# Side-chain replacements in a minibinder against a DUF2147 domain-containing protein

## The starting design

The starting design is a helical minibinder of 71 residues, modelled against a DUF2147 domain-containing protein from the Bacteroidota/Chlorobiota group.

Target sequence: MKRNILFLLFAVAFSMMAHSQVDQILGRWKTIDDEDGSTKSIVYIFKATNGKYYGKIEHLFKNPDKKCTACTGANKDKPVSGMLILNEMTEKNGTLTGGTILDPNNGKIYKCNISYDAKTGNLSVRGSLDRGGIIGRTQTWVKNK

Starting binder sequence: MSPLERQFAGLPSDRPARRAALYERAKALVAAQRAGENTDLLPGEPFALVEGVDEETKRDFIELVDEVDDQ

The predicted pose of the binder on its target:
């Protein structure tokens, strides 16, 4: 009895330590303006039932009624608040990759790579023209509790 | 001239020669990125702002960057 209880406690602790690093990417994040450091939005990153990862804008701090006038297709003139901006992301080596990020300011869709920086607790969110993030730009997103 | 526009400067007009030049630029760019140099090439501007370069040349460069980076 006591031996089995101790083994179970170790198994639970070990299982929690073996959680995917991508779990640190999930949840709510503040998007930061690279130029002035202000918070632009809250993005919610989640794993869908299809096994892929998505992100939606939950809140805009400035101009909350903004519409994506620069978007094409289904997103054209839709509210930016609530818009799905991270699409079809997959896990690879503890990062999110293989999907896209939509910039609602210009309506452009970029390939996306996301990693968690354990030293800072921040995300590096890289939009790019190529799959690997070579021709790209990185934003830093900050945890929202 | 933007950092991305500089990648297309001085290219041969003949596509095989142009792709060979772009391949060398792709190798240099990937190496620089892996070394932590010049990591932000998109200064917040759309890809369409690379004017004066035809779409085939832009697609060739992106393809060659992917190929080099996959190696």
């Amino acid at each position: 009895m006591k031996r089995n209880i101790l083994f179970l406690l170790f198994a639970v602790a070990f299982s929690m330590m073996a959680h995917s690093q991508v779990d640190q990417i999930l949840g709510r994040w503040k998007t930061i303006d690279d130029e002035d450091g202000s918070t632009k939005s809250i993005v919610y990153i989640f794993k869908a039932t299809n096994g892929k990862y998505y992100g939606k804008i939950e809140h805009l701090f400035k101009n909350p009624d903004k519409k994506c006038t620069a978007c094409t297709g289904a997103n054209k003139d839709k509210p930016v608040s609530g818009m799905l901006i991270l699409n079809e992301m997959t896990e690879k080596n503890g990062t999110l990759t293989g999907g896209t990020i939509l910039d609602p300011n210009n309506g452009k869709i970029y390939k996306c790579n996301i990693s968690y920086d354990a030293k800072t607790g921040n995300l590096s969110v890289r939009g790019s023209l190529d799959r690997g993030g070579i021709i790209g730009r990185t934003q830093t997103w900050v945890k929202n509790k | 001239m933007s950092p991305l526009e500089r990648q297309f400067a001085g290219l041969p007009s003949d596509r095989p020669a142009r792709r060979a030049a772009l391949y060398e630029r792709a190798k240099a760019l990937v190496a620089a990125q892996r070394a932590g140099e010049n990591t932000d090439l998109l200064p917040g501007e759309p890809f369409a702002l690379v004017e004066g370069v035809d779409e085939e040349t832009k697609r060739d460069f992106i393809e060659l960057v992917d190929e080099v980076d996959d190696q």

The binder sits around a target loop running from L129 to I135, which presents nonpolar L129, I134 and I135 alongside charged D130 and R131. From binder helix 2, L29, V30 and Q33 meet I134. In the following binder loop, T39 and D40 engage target R126, L41 forms a backbone hydrogen bond with target G136, and L42 lies against the target's Y110, L129, I135 and G136. Helix 4 covers the nonpolar loop residues with F61, I62 and V65, while its D66 and D70 form salt bridges with target R131.

All structures and binding changes described here come from computation, and none has been observed experimentally. Replacements are always in the binder, and each mutant is compared with the parent, meaning the best design up to that point.

## The helices around the target loop

K58R is predicted to be neutral. Neither lysine nor arginine at this helix 4 position keeps a contact with the target, so exchanging one positive side chain for another has little to act on. The starting design remains the parent.

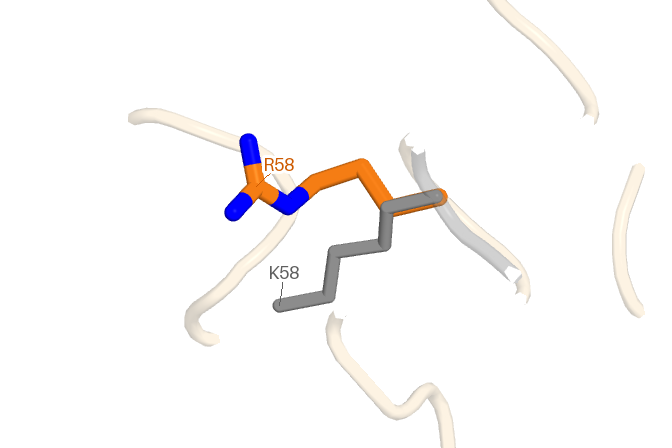
K58R, with no target residue near enough to draw; in the close-ups the old side chain is gray, the new one orange and target residues blue. Each close-up shows one of several predicted models, with close polar atoms joined by dashes; the text counts only contacts that most of the models share.

With F47I, predicted binding is essentially unchanged. The phenylalanine in helix 3 has no persistent contact with the target, whereas the isoleucine rests against target L129. This nonpolar pairing is chemically reasonable but brings no clear advantage, and the replacement is not kept.

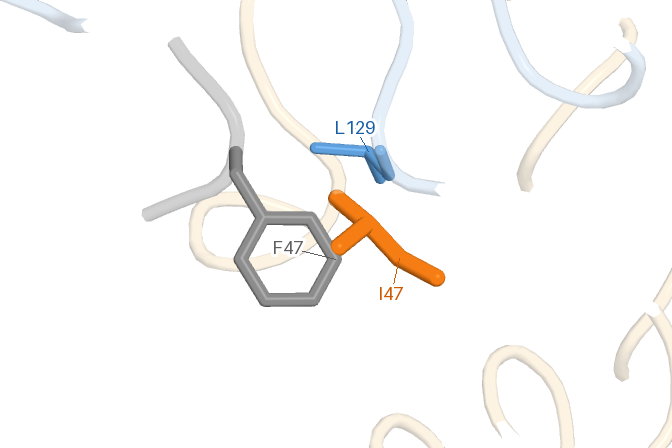
F47I with target L129.

V65L is predicted to be deleterious. Leucine meets the same target residues as valine, namely D130, I134 and I135. Nearby, binder D69 loses its contact with I134 and its proximity to D130, while binder Q33 gains a hydrogen bond to the backbone of target G132. One reading is that the longer side chain pushes the end of helix 4 away from the loop. The parent is retained.

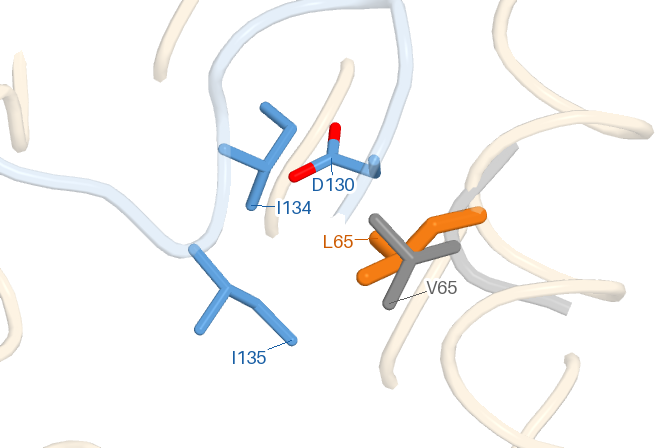
V65L with target D130, I134 and I135.

Predicted binding is reduced for E45Y/F47L/D70V. In helix 3, Y45 only grazes target Y110, and L47 makes no lasting contact. At the end of helix 4, valine cannot form the salt bridge that D70 makes with target R131. Losing that charge pair is a plausible cause, although the replacements cannot be separated here, and the mutant is dropped.

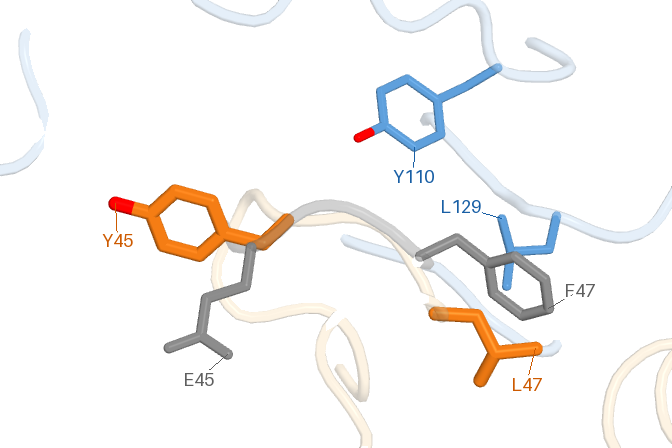
F47L and E45Y with target Y110 and L129.

L4V/Q33I/D69R is predicted to be strongly deleterious. In the parent, L4 of helix 1 lightly brushes target I135, while Q33 and D69 both contact I134. Arginine at 69 might seem to suit the nearby target D130, but it also brings positive charge toward target R131. The mutant cannot be placed reliably on the target, so there are no new contacts to show which replacement is responsible. It is discarded.

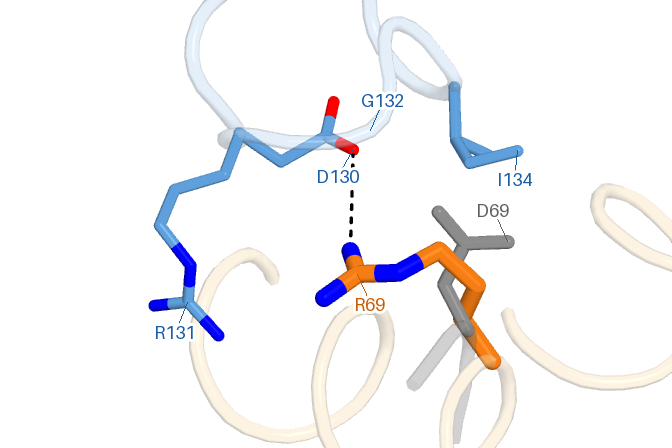
D69R with target D130, R131, G132 and I134.

F47L alone leaves predicted binding about the same. Here the leucine reaches target L129, and binder T39 gains a hydrogen bond to target R126. Position 47 thus accepts phenylalanine, isoleucine or leucine in this background, which suggests that the loss in E45Y/F47L/D70V involves one or both of the other replacements. The parent does not change.

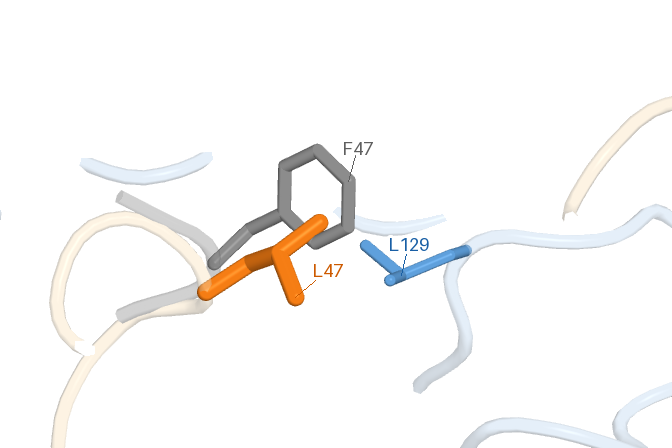
F47L with target L129.

## Target R131 and the nonpolar patch

D70E is predicted to be beneficial. Both aspartate and glutamate form a salt bridge with target R131, so the contacts alone do not explain the gain. The extra methylene group may let the carboxylate reach the arginine from the end of helix 4 with less strain. This mutant becomes the parent.

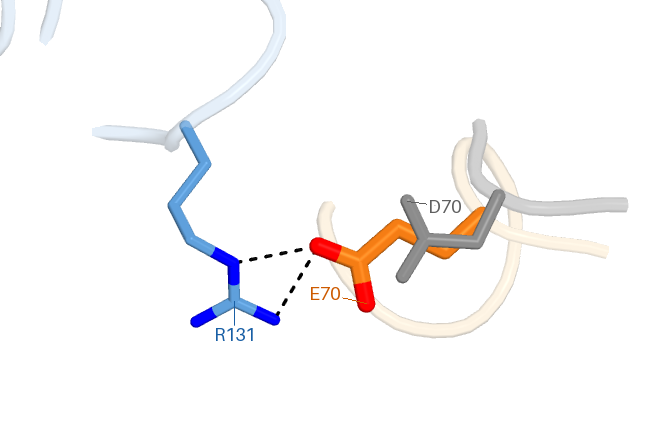
D70E with target R131.

Predicted binding is improved by L29F/F47I/V53L. The aromatic ring of F29 spans target I134 and I135, where leucine reaches only I134. F47, which in the D70E parent touches target L129, gives way to an isoleucine lying against Y110, L129 and G136. Loop position 53 stays clear of the target with either side chain.

The binder also shifts on the target. Its P43 now meets R137 and its V50 meets L129 and I135, while T39 and D40 lose their polar contacts with R126, and D40 leaves R137. Broader coverage of the nonpolar patch appears to outweigh those losses. No replacement can be credited individually, and F47I by itself is predicted to be neutral in the starting design. All three are carried forward, together with D70E, as the new parent.

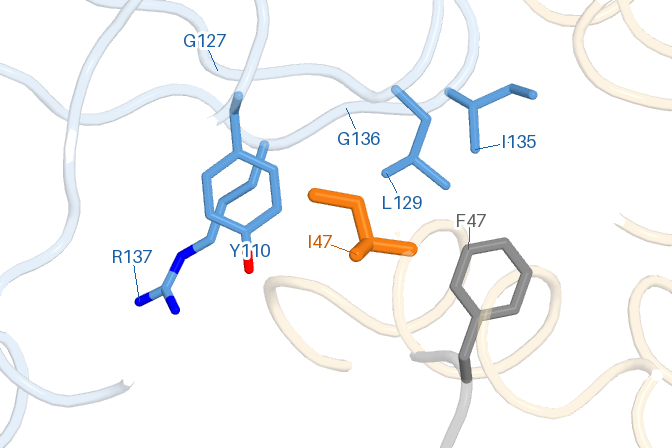
F47I with target Y110, G127, L129, I135, G136 and R137, the old binder being superimposed on the new pose.

In this parent, V65L is predicted to be deleterious. Leucine again preserves the contacts with target D130, I134 and I135, and binder I47 gains one with I135, but F29 separates from target I134 and P43 from target R137. The same predicted loss in two backgrounds suggests that the space at position 65 suits valine, and that extra bulk displaces contacts elsewhere. Valine stays.

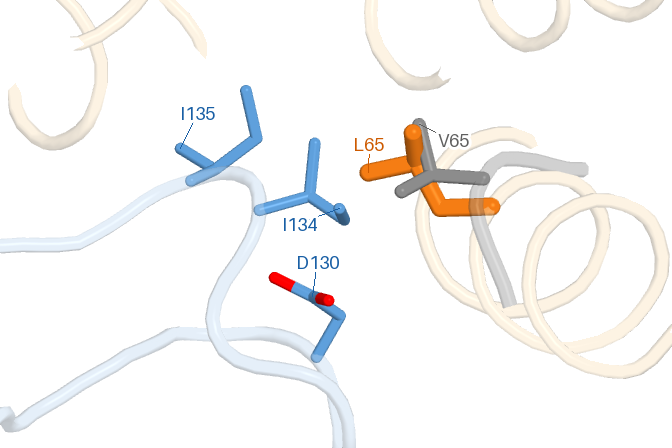
V65L in the new parent, with target D130, I134 and I135.

A large reduction in binding is predicted for T39I/V50L/V65L. Loop residue T39 has no stable target contact in the parent, and isoleucine only skims target I134. Both leucines keep the partners of the valines they replace. Salt bridges appear between binder D40 and target R126 and between binder E45 and target R137, but P43 loses R137 and F61 loses target I135. The added charge pairs apparently fail to offset a poorer nonpolar fit, and the mutant is set aside.

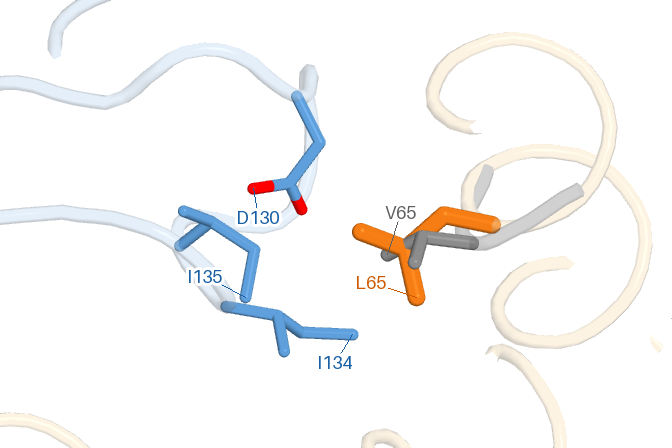
V65L, as part of T39I/V50L/V65L, with target D130, I134 and I135.

V50L on its own is predicted to be strongly deleterious. The leucine in helix 3 still contacts target L129 and I135, but the neighbouring binder residue E51 loses its contact with L129. That modest change does not fully explain so large an effect, although a tight space that cannot take a longer side chain would be consistent with it. V50L may therefore account for much of the loss in the preceding mutant. It is not adopted.

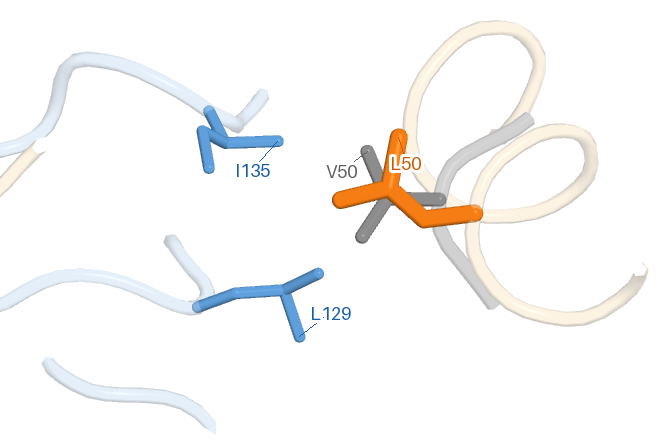
V50L with target L129 and I135.

## Helix 4 beside target D130 and R131

D66S reduces predicted binding. The parent's aspartate lies against target D130 and R131, forming a salt bridge with the R131 side chain and a hydrogen bond to its backbone. Serine makes only marginal contact with either residue. Although the replacement removes a negative charge close to D130, the interactions with R131 seem to be worth more than that relief, and D66 is kept.

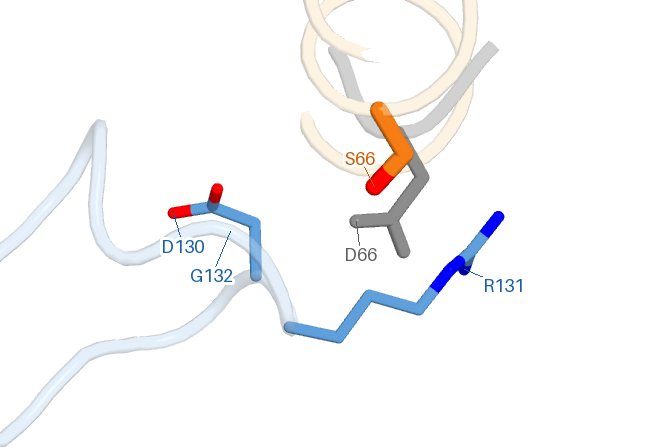
D66S with target D130, R131 and G132.

For D66W, predicted binding is greatly reduced. No dependable binding arrangement emerges, so the contacts of the tryptophan are unknown. Like serine, it lacks the carboxylate that engages target R131, and its large ring may also be difficult to fit against the loop. The parent stands.

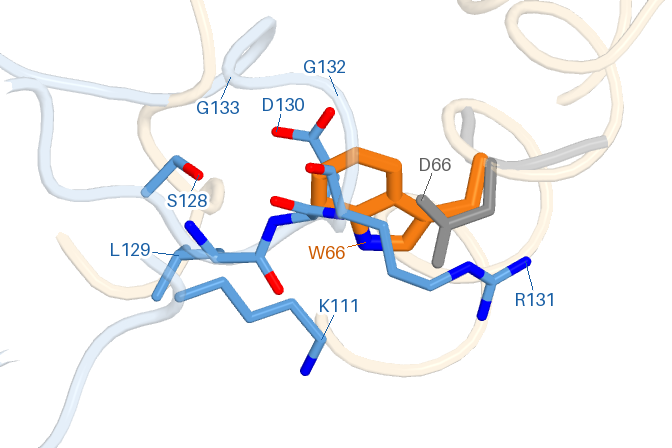
D66W superimposed on the parent's pose, with target K111, S128, L129, D130, R131, G132 and G133.

D69F is predicted to be deleterious. Aspartate at this position touches target I134 and sits near the like-charged D130. Phenylalanine removes that charge, keeps I134 and adds target G132, but binder F29 loses its contact with target I135. The new ring may disturb the way helices 2 and 4 share the loop, so that a locally attractive change carries a cost elsewhere. It is not carried forward.

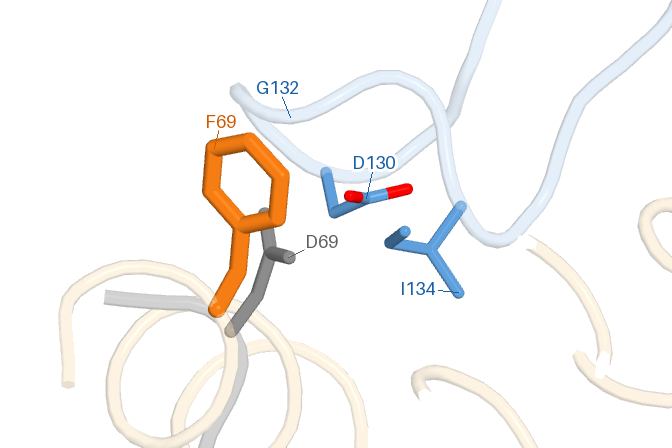
D69F with target D130, G132 and I134.

## The surfaces flanking target L129 and I134

F29M/E51D/V65A is predicted to be strongly deleterious. M29 keeps target I134 but not I135. D51 preserves the salt bridge that E51 makes with target K108 but no longer contacts L129, and A65 retains the partners of valine with a smaller side chain. Binder Q33 trades its contact with I134 for a hydrogen bond to the backbone of target G133, T39 gains one to target R126, and D69 moves away from target D130. Thinner coverage of the nonpolar patch is a likely explanation, though no single replacement can be blamed. None is kept.

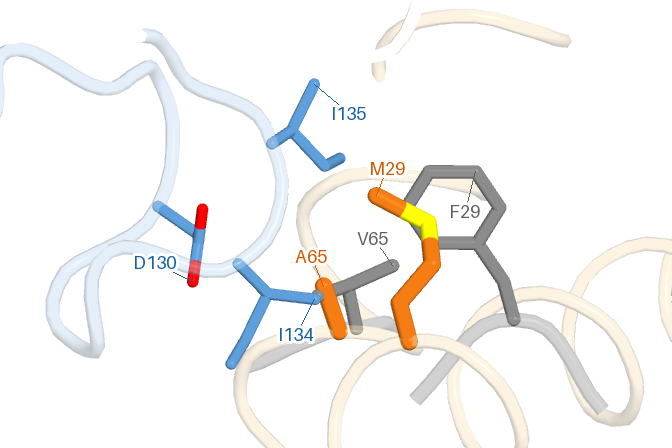
V65A and F29M with target D130, I134 and I135.

Predicted binding is reduced with P43R/P46S/I47E. Loop residue P43 rests against target R137, whereas arginine, which shares that residue's charge, hardly reaches it. In helix 3, P46 brushes target I135 and G136, and serine brushes only I135. E47 forms a hydrogen bond to target Y110 and still meets L129, but loses G136, and binder F29 leaves both I134 and I135. Together, the polar side chains appear poorly matched to this largely nonpolar surface, and the parent is unchanged.

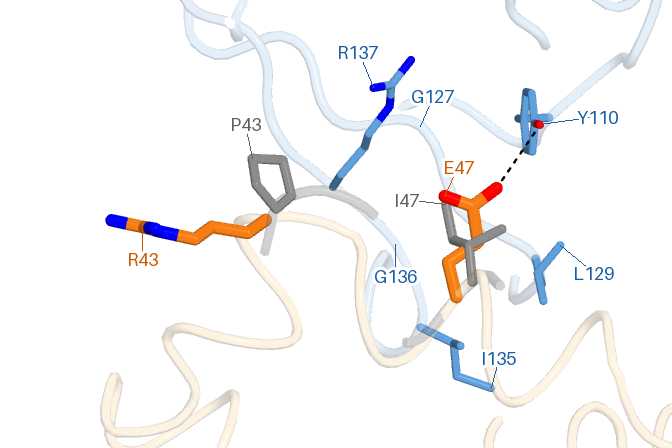
I47E and P43R with target Y110, G127, L129, I135, G136 and R137.

V50I/F61L/I62E is predicted to be highly deleterious. In the parent, V50 covers target L129 and I135, F61 meets I135, and I62 meets L129 and D130. The mutant has no reliably modelled position on the target, which leaves the cause unresolved. A glutamate beside nonpolar L129 and acidic D130 is one candidate, as is added bulk at position 50. The mutant is discarded.

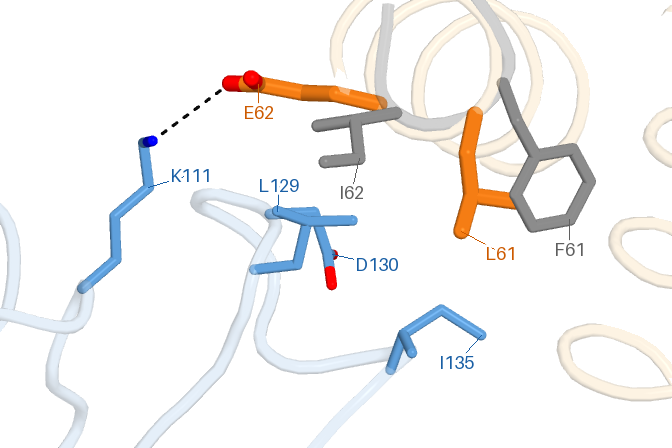
I62E and F61L with target K111, L129, D130 and I135.

Q33H is predicted to be neutral. Histidine lies against target I134 much as glutamine does, suggesting that either medium-sized polar side chain can supply this helix 2 contact. Glutamine is retained.

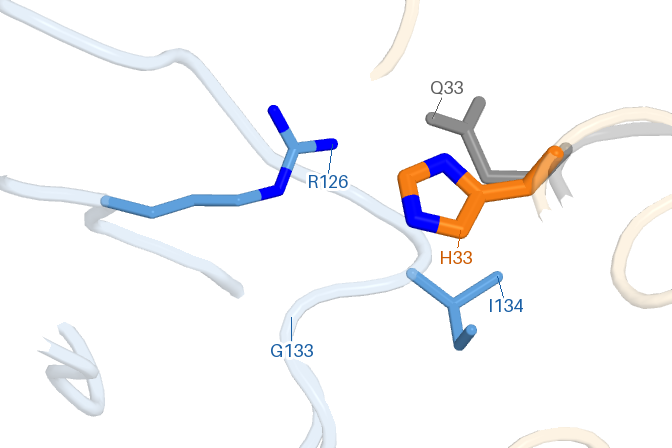
Q33H with target R126, G133 and I134.

With I47A, predicted binding is reduced. Isoleucine covers target Y110, L129 and G136, while alanine makes only glancing contact with L129 and I135. Binder F29 loses target I134 and P43 loses target R137, although D40 regains its salt bridge with target R126. Position 47 seems to need substantial nonpolar bulk to support the parent's pose, so isoleucine stays.

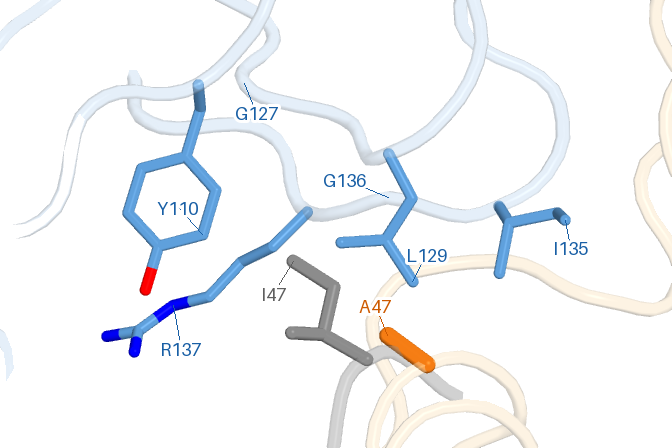
I47A with target Y110, G127, L129, I135, G136 and R137.

## The resulting interface

The best design overall is L29F/F47I/V53L/D70E. Its predicted binding is improved over the starting design, and its interface is modelled with confidence.

Final binder sequence: MSPLERQFAGLPSDRPARRAALYERAKAFVAAQRAGENTDLLPGEPIALVEGLDEETKRDFIELVDEVDEQ

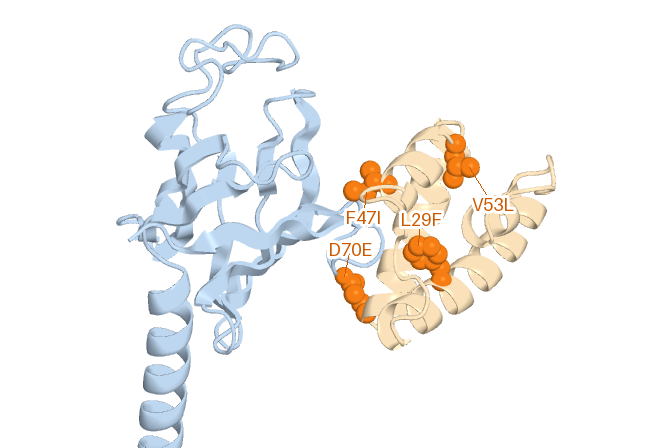
The final complex, with the target in pale blue, the binder in pale orange and the side chains that differ from the start as orange spheres.

The predictions favor a binder that fits closely around the target's L129, I134 and I135. Binder positions 50 and 65 do best with valine among the residues tried, and position 47 suits a sizeable nonpolar side chain such as isoleucine, which also reaches target Y110. F29, V30, F61 and I62 complete the nonpolar surface, with P43 against target R137, although their individual contributions are not isolated. Position 33 accepts glutamine or histidine.

At the charged edge, the predictions favor acidic side chains facing target R131, with aspartate at binder position 66 and glutamate at 70. Binder E51 pairs with target K108, and aspartate is preferred to phenylalanine at 69 despite the nearby target D130. They disfavor leucine at 50 or 65, alanine at 47, and serine or tryptophan in place of D66. New salt bridges or hydrogen bonds at the periphery do not restore predicted binding in the mutants that lose contact with the nonpolar patch.